Side-chain replacements in an antibody against a Burkholderiales lipoprotein

The antibody covered a surface of a Burkholderiales lipoprotein made of helices, loops and short stretches of strand, where hydrophobic side chains lay among polar and charged ones. No binding was measured, and every structure and outcome described here was a computational prediction.

Target sequence: MHRLMRILACSSLAASLAACSSLLPRGSSVTLSPFASYEEAKAAFDRIEPYQTPVAKLAELGFDPAATANVTVIPYPEVVARLAPHPGVPLDALDRGVRDCLLAQTACRAYVYRFSQQSRKREGEFLTDFFNFRRITHIEGWRFEAMVVARDGLVLFKNAGGEPRIDLTERQVNPLGPFQSGGEAAAGLIKR

Starting antibody variable domains: VH: QVQLVQSGAEVKKPGSSVKVSCKASGYTSKYSIVHWVRQAPGQGLEWMGVIIMILQMTDYNQRFKGRVTITADESTSTAYMELSSLRSEDTAVYYCARNDEDIGTMAYWGQGTLVTVSS VL: DIVMTQTPLSLSVTPGQPASISCRSSRSLLDPFGNNSLHWYLQKPGQSPQLLIYKASNRYIGVPDRFSGSGSGTDFTLKISRVEAEDVGVYYCSQSVSELITFGQGTKLEIK

Computed backbone of the complex, before any changes:
């Protein structure tokens, strides 16, 4: 009788602790992209062909220049600032699309795209996190950035970058636990 | 409206150099594009090269490469063309021309500078 | 190099009559943007060149509507519907499709 009651009590306590761990915030996820992944964005971007792809087809590829989010239209002065190499580089040393843009002046513009997805998850032991003694946050995601330069409705040049894999760990150690002031405690980004 | 004023006529000896200036007044963009074009007496027009003034980026007609240098002082809106190792066949009127930024074509021309090369 | 050939090289026209100048290029002047990068200039006696027509058919600001340009690819024409005394000078076609800008030989227009 006593052994069975101890077993049931232990099982009930274990079930209670498992239920409490499901009450922890799971984290948050922010998606600022028409694409589900970096690879999807890159594959779509790779279909853009300088001197072949019209601007009108960019929306079909997921790079809508008229979108109000994730795209910035860059006028000629800013395009020059981003594309121009150091003084003294001859024009014939430039990429054909870059050269044609610089010489087209106000007819040239660019579209800068910023796509991203991030999720934040809390990790670590339930009790230390619940009482604010130690917080471990894992940040995962990706970021895709692209610039498409165009003139007279035709793409001239493209460039892309970003971070295919974001994998960061933030650790916050609060020696005073619940008595520690605020979220400004010495939290930092720690790479896993 | 852009107005281009060039430096005055010059008489040079063979083997010397000449530097012609081209100053813009009125509306100018710091991204102005300036071409140099010459015309020998009784002849047609010959393009020599181009500069994007703020960037100091140039391109030259291969015929003149090694003898022509195009520079600019953006702060004074002035472009320069220097031609070295002068010969008698370099006797010509030298023009500067700026692009119209909206159409991307030479539209504003200086008055021309006569350079005479004689011994 | 893209060679630009103008015909005729000299033209005498009675005032009020039409004039036509042909320009032929050694390669197509159609650029990837759908423009013919062919331009027409007039150099009046003792003056600098002035732009008349850009991209084959577009009249530059301030140019009288008696001037018109046409053509595509390698064959281009400048027309003056009624020649006036102030139209005297040398007409040049020019291409800017390549890195090396080139001009035609010029067509001298005179009044009979």

Antibody residues carry HC for heavy chain or LC for light chain, and unlabelled residues belong to the target. Numbering runs sequentially along each chain and follows no antibody scheme. At the start, the HC binding loops (CDRs) covered a hydrophobic patch including Val80, Leu91, Leu102 and Leu103 and reached Gln105, while the LC loops met Tyr51, Arg99 and the region around Leu154.

The first candidate put lysine in place of HC Asn99 and asparagine in place of HC Asp100, both CDR-H3 residues that only grazed Gln105. The predicted effect on binding was favorable, and this became the best design so far. HC Lys99 hydrogen-bonded to the backbone of Leu103, while HC Asn100 still only grazed Gln105. HC Glu101 gained a hydrogen bond to Thr106, and LC Lys55 no longer lay close to the like-charged Arg151. Lysine's reach to a backbone carbonyl may have helped, but neither replacement could be credited alone.

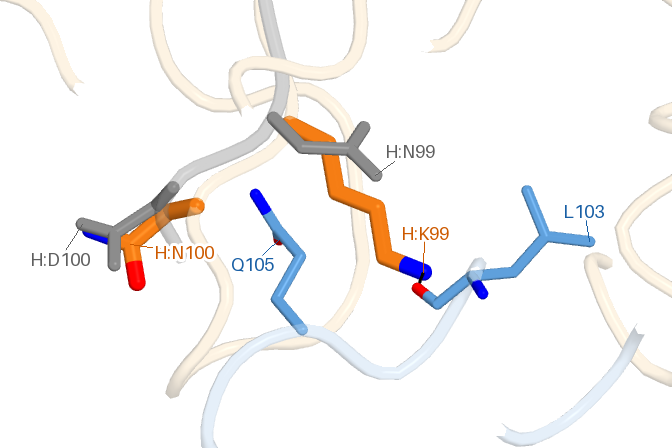
Lysine at HC 99 and asparagine at HC 100 near Leu103 and Gln105, with old side chains gray, new ones orange and target residues blue. Only one of the repeated predictions is pictured each time, with dashes for its possible hydrogen bonds; the description keeps to bonds found in a majority of the models.

The next candidate combined glutamine in place of HC Ile33, which rested against Leu103 and Gln105 from CDR-H1, with asparagine in place of HC Lys99, the partner of the Leu103 backbone. The predicted consequence was greatly weakened binding. No reliable bound arrangement emerged. A polar amide probably suited Leu103 poorly, though the shortening of HC 99 could also have contributed.

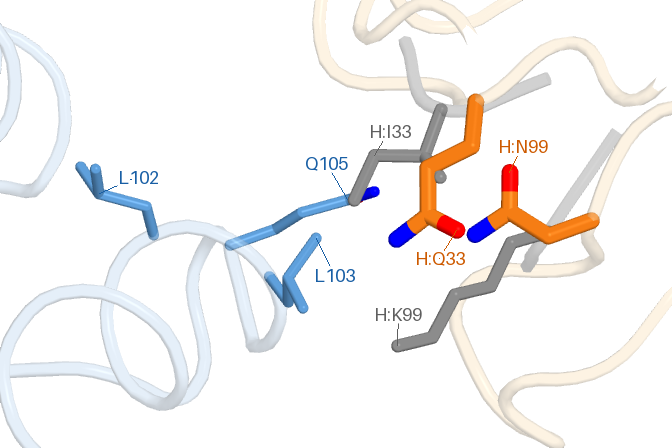
Glutamine at HC 33 and asparagine at HC 99 beside Leu102, Leu103 and Gln105.

Arginine was then tried in place of LC Pro32, which lay against Tyr51 from CDR-L1. Modelled binding deteriorated versus the best design so far. The antibody could not be placed with certainty. Proline restrains a loop's backbone, and a flexible, charged side chain may have unsettled that shape.

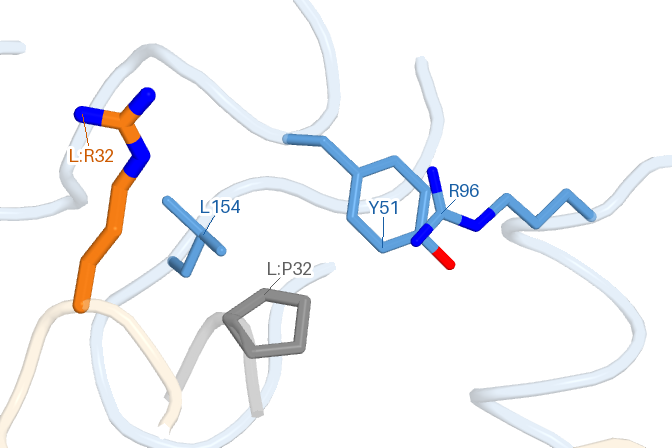
Arginine at LC 32 with Tyr51, Arg96 and Leu154, overlaid on the earlier design's pose.

Another candidate had isoleucine in place of HC Ser32, a CDR-H1 residue at the edge of Gln105. Introducing it decreased the predicted affinity. Isoleucine made no closer contact, and neighboring HC Tyr31 lost touch with Val80, suggesting that the added bulk disturbed the loop.

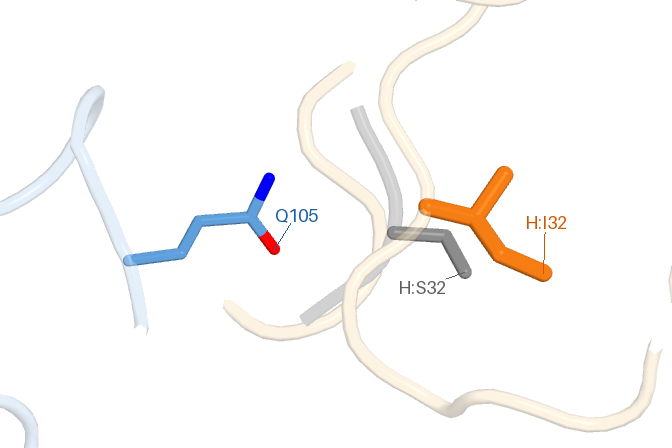
Isoleucine at HC 32 near Gln105.

In CDR-H2, arginine went in place of HC Met57, which nestled among Pro85, Val89, Leu91, Leu94 and Leu102. This left the antibody a much weaker predicted binder, with no dependable position on the target. Those residues formed a hydrophobic pocket, where burying a charge would probably be costly.

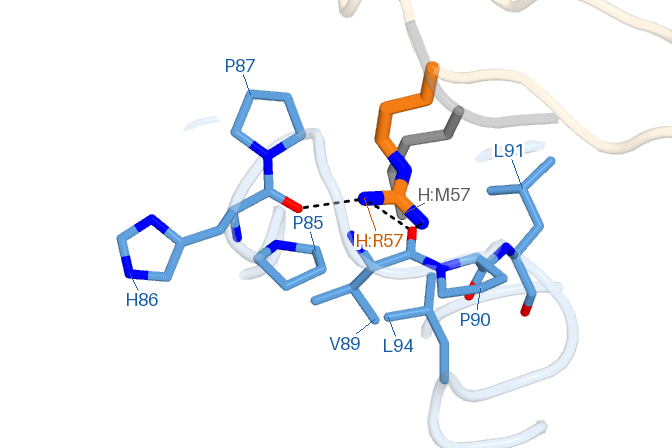
Arginine at HC 57 among Pro85, Val89, Leu91, Leu94 and their neighbors.

Phenylalanine in place of HC Met57 was next paired with leucine in place of HC Ile52, a CDR-H2 residue touching Leu91, Leu102 and Leu103. If tested, this candidate was expected to come out behind the best design so far. The ring kept most of the pocket, trading Pro85 for Ala84, but the leucine only brushed Tyr76 and Leu102. Shape seemed to matter as well as hydrophobicity, although the two effects were not separated.

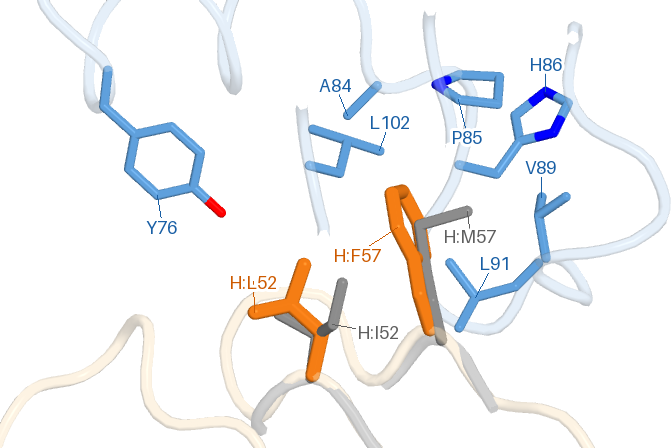
Phenylalanine at HC 57 and leucine at HC 52 with Tyr76, Ala84, Val89, Leu91 and Leu102.

Serine in place of HC Ile33 came with histidine in place of HC Lys99, altering residues that met the side chain and backbone of Leu103. The computed effect on binding was strongly detrimental. The complex had no trustworthy arrangement. Serine offers little hydrophobic surface and histidine lacks lysine's reach, so either could have loosened the hold on Leu103.

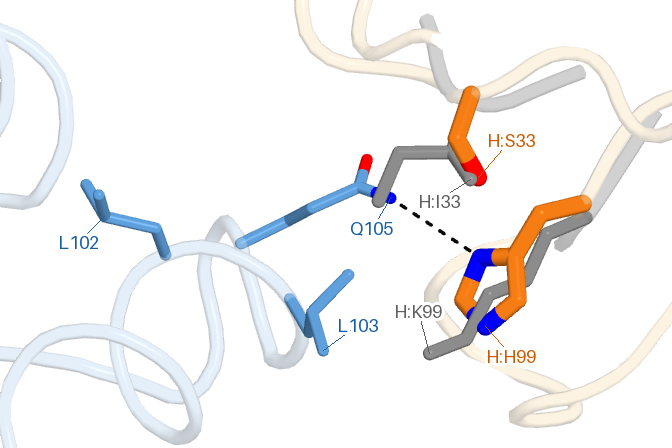
Serine at HC 33 and histidine at HC 99 beside Leu102, Leu103 and Gln105.

Isoleucine was placed at HC Val34, a CDR-H1 position without lasting target contact. The predicted consequence was weakened binding. The isoleucine did not engage the target either, so the contacts offered no explanation.

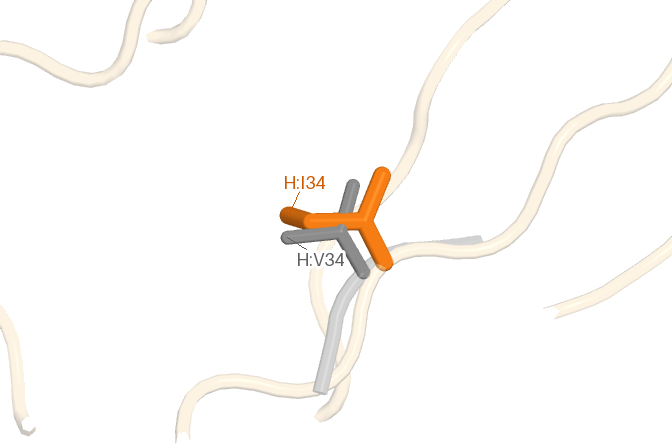
Isoleucine at HC 34, with no target residue close enough to draw.

One candidate carried leucine in place of HC Thr58, whose backbone hydrogen-bonded to that of Leu91, and aspartate in place of LC Pro32, which touched Tyr51. Predicted binding deteriorated against the best design so far. The aspartate kept Tyr51 and formed a salt bridge with Arg96, but the leucine lost the backbone bond and only skimmed Val89, Pro90 and Leu91. The new ion pair apparently could not offset losing that bond, the proline or both.

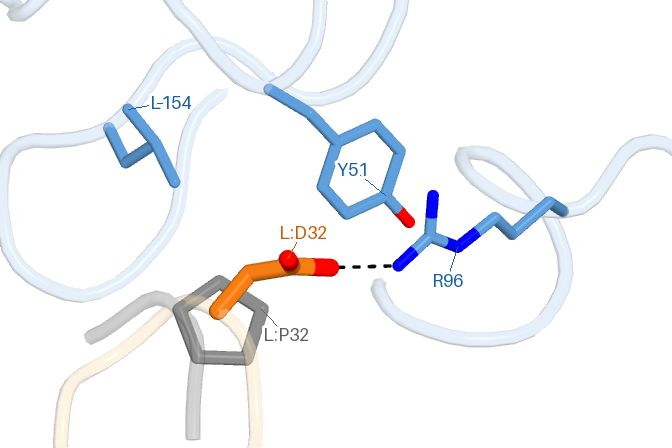
Aspartate at LC 32 with Tyr51, Arg96 and Leu154.

Aspartate then went in place of HC Lys99, the hydrogen-bond donor to the Leu103 backbone. Introducing it lowered the computed affinity and left the binding mode uncertain. A short carboxylate cannot donate to a backbone carbonyl, which supported a role for the lysine's length and amino group.

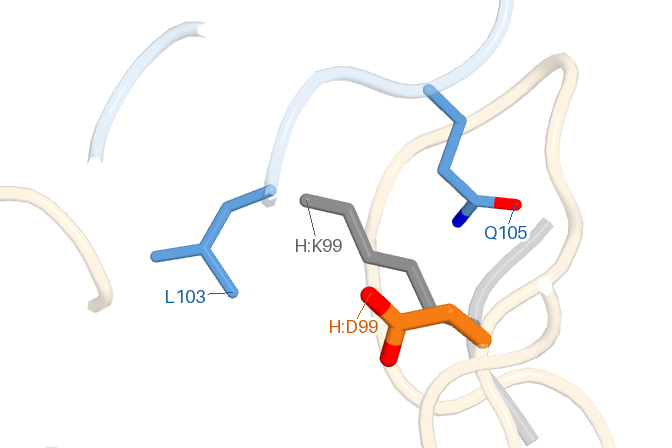
Aspartate at HC 99 near Leu103 and Gln105.

Tryptophan was tried in place of HC Ile33, against Leu103 and Gln105. It left the antibody a far weaker binder in the prediction, without a credible docking position. The large ring probably did not fit. Together with the candidates carrying glutamine and serine, this suggested a preference for a medium-sized hydrophobic side chain.

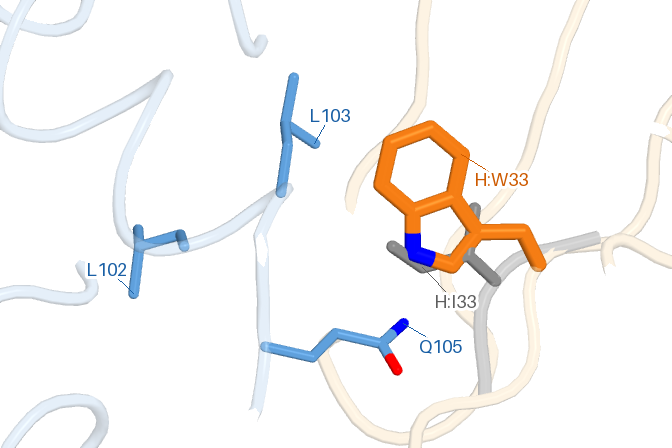
Tryptophan at HC 33 beside Leu102, Leu103 and Gln105.

Tryptophan in place of HC Ile52, which met Leu91, Leu102 and Leu103, was combined with serine in place of HC Glu101, which lay along Gln105 and Thr106 and hydrogen-bonded to the latter. If tested, the pair was expected to fall far behind the best design so far. No convincing complex was obtained. Crowding among the leucines, lost CDR-H3 contacts or both could have been responsible.

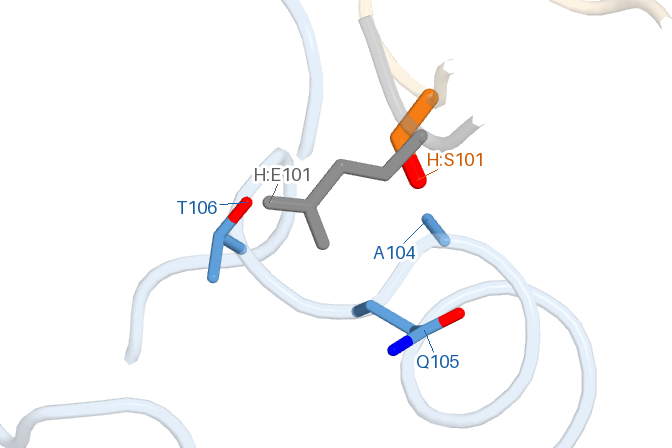
Serine at HC 101 with Ala104, Gln105 and Thr106.

Glutamate went in place of HC Tyr31, whose ring lay on Tyr76, Pro77 and Val80 and which also made a backbone hydrogen bond with Gln105. The predicted effect on binding was severely detrimental. The antibody's placement became unreliable, probably because a carboxylate could not stand in for a broad ring on this largely nonpolar helix face.

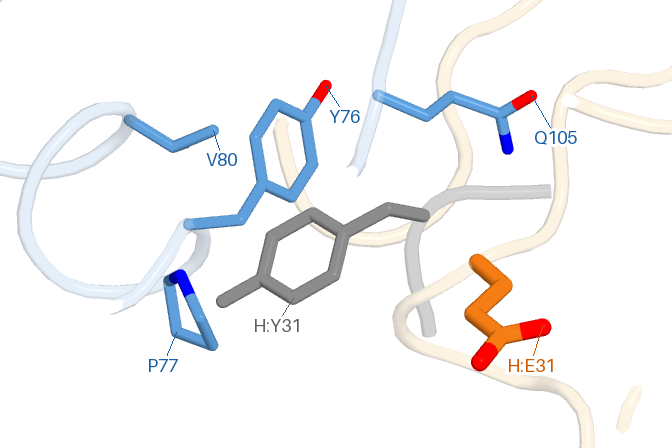
Glutamate at HC 31 with Tyr76, Pro77, Val80 and Gln105.

Valine in place of HC Ile52 trimmed one carbon from the side chain touching Leu91, Leu102 and Leu103. The modelled consequence was weakened binding. Valine retained only a glancing contact with Leu103, and HC Met57 lost Val89. Isoleucine's full length seemed necessary to fill the space and support its neighbor.

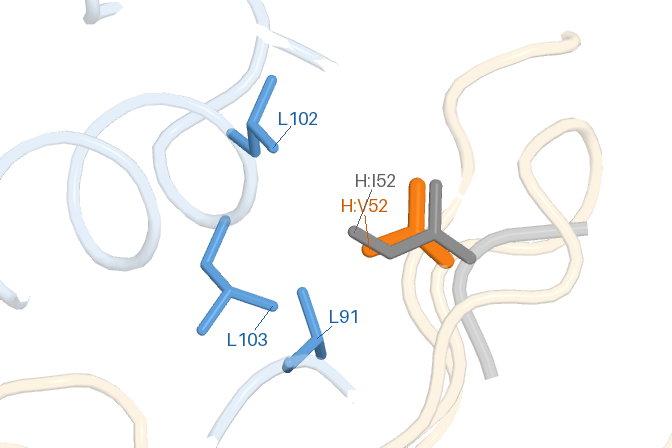
Valine at HC 52 with Leu91, Leu102 and Leu103.

Alanine was put in place of LC Pro32, beside Tyr51. Computed binding declined relative to the best design so far. Alanine made only faint contact with Tyr51 and Leu154. Since candidates with positive, negative and small neutral residues here had all lost ground, proline's ring or rigidity probably mattered more than charge.

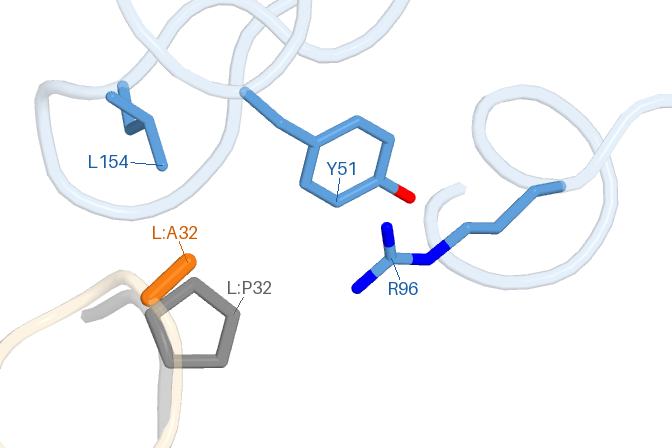
Alanine at LC 32 with Tyr51, Arg96 and Leu154.

In CDR-L3, tyrosine went in place of LC Leu100, which had no persistent target contact. Introducing it decreased the predicted affinity. Tyrosine found no steady partner either, and the contacts did not reveal why it fared worse.

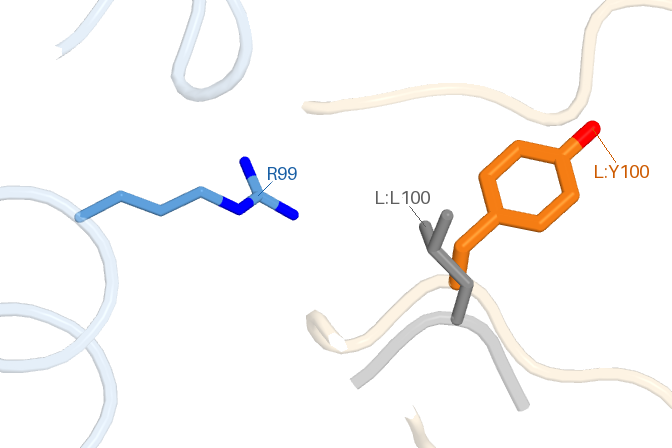
Tyrosine at LC 100 near Arg99.

Alanine was tried in place of LC Phe33, whose ring lay against Arg151, Asp152, Leu154 and Leu156 from CDR-L1. This left the antibody a much stronger predicted binder, and the replacement was carried forward. Alanine sat against Gly153 and Leu154, LC Asp31 and LC Pro32 gained contact with Leu154, and the proline also reached Gln52. HC Glu101 lost its hydrogen bond to Thr106. The ring had probably held the loop away from the target, so removing it let several residues settle closer.

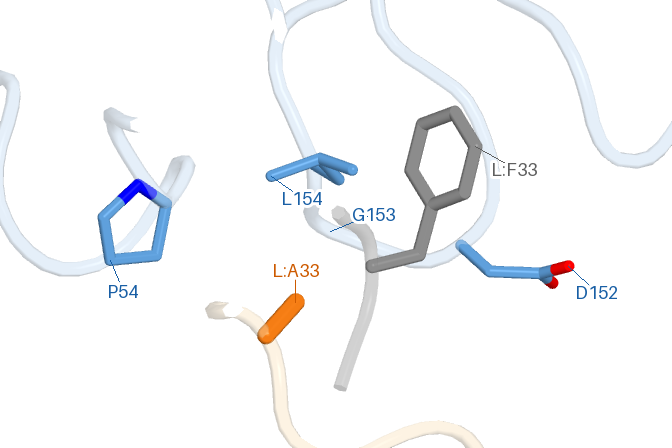
Alanine at LC 33 with Pro54, Asp152, Gly153 and Leu154, the earlier binder overlaid on the new pose.

The best design overall thus carried HC Lys99, HC Asn100 and LC Ala33. It was predicted to bind far better than the starting antibody, with a confidently modelled interface. That interface included salt bridges from LC Asp31 to Arg151, LC Lys55 to Asp152, HC Asp59 to Arg99 and the framework residue HC Lys65 to Asp92.

Final sequence: VH: QVQLVQSGAEVKKPGSSVKVSCKASGYTSKYSIVHWVRQAPGQGLEWMGVIIMILQMTDYNQRFKGRVTITADESTSTAYMELSSLRSEDTAVYYCARKNEDIGTMAYWGQGTLVTVSS VL: DIVMTQTPLSLSVTPGQPASISCRSSRSLLDPAGNNSLHWYLQKPGQSPQLLIYKASNRYIGVPDRFSGSGSGTDFTLKISRVEAEDVGVYYCSQSVSELITFGQGTKLEIK

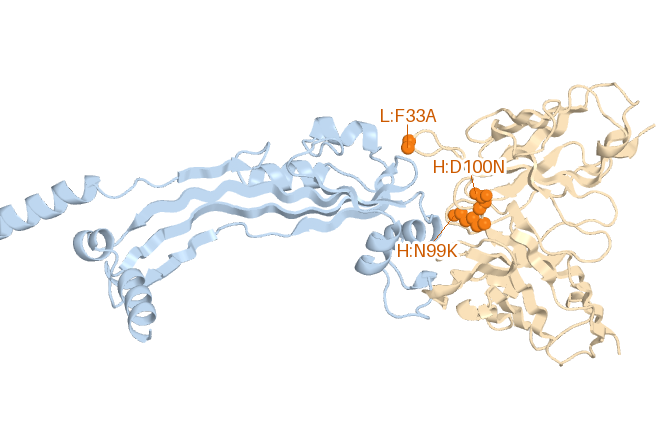
The final complex, with the target pale blue, the antibody pale orange and side chains differing from the start as orange spheres.

For this target, the predictions favored a closely fitted hydrophobic center: an aromatic ring at HC 31 on Tyr76, Pro77 and Val80, isoleucines at HC 33 and HC 52 against Leu103, and methionine at HC 57 in the pocket around Leu91. Around it, they favored a long hydrogen-bond donor at HC 99 for the Leu103 backbone, and designs that kept HC Thr58 bonded to Leu91 and HC Glu101 along Gln105 and Thr106. In the LC, they favored proline at 32 and a small side chain at 33, letting the loop approach Gly153 and Leu154.

The predictions argued against charges at HC 31 or HC 57, acid at HC 99, resizing the two isoleucines, and extra bulk at HC 32, HC 34 or LC 100. They also cautioned against assuming that a large side chain helps simply because it touches the target, since LC Phe33 was better replaced by alanine.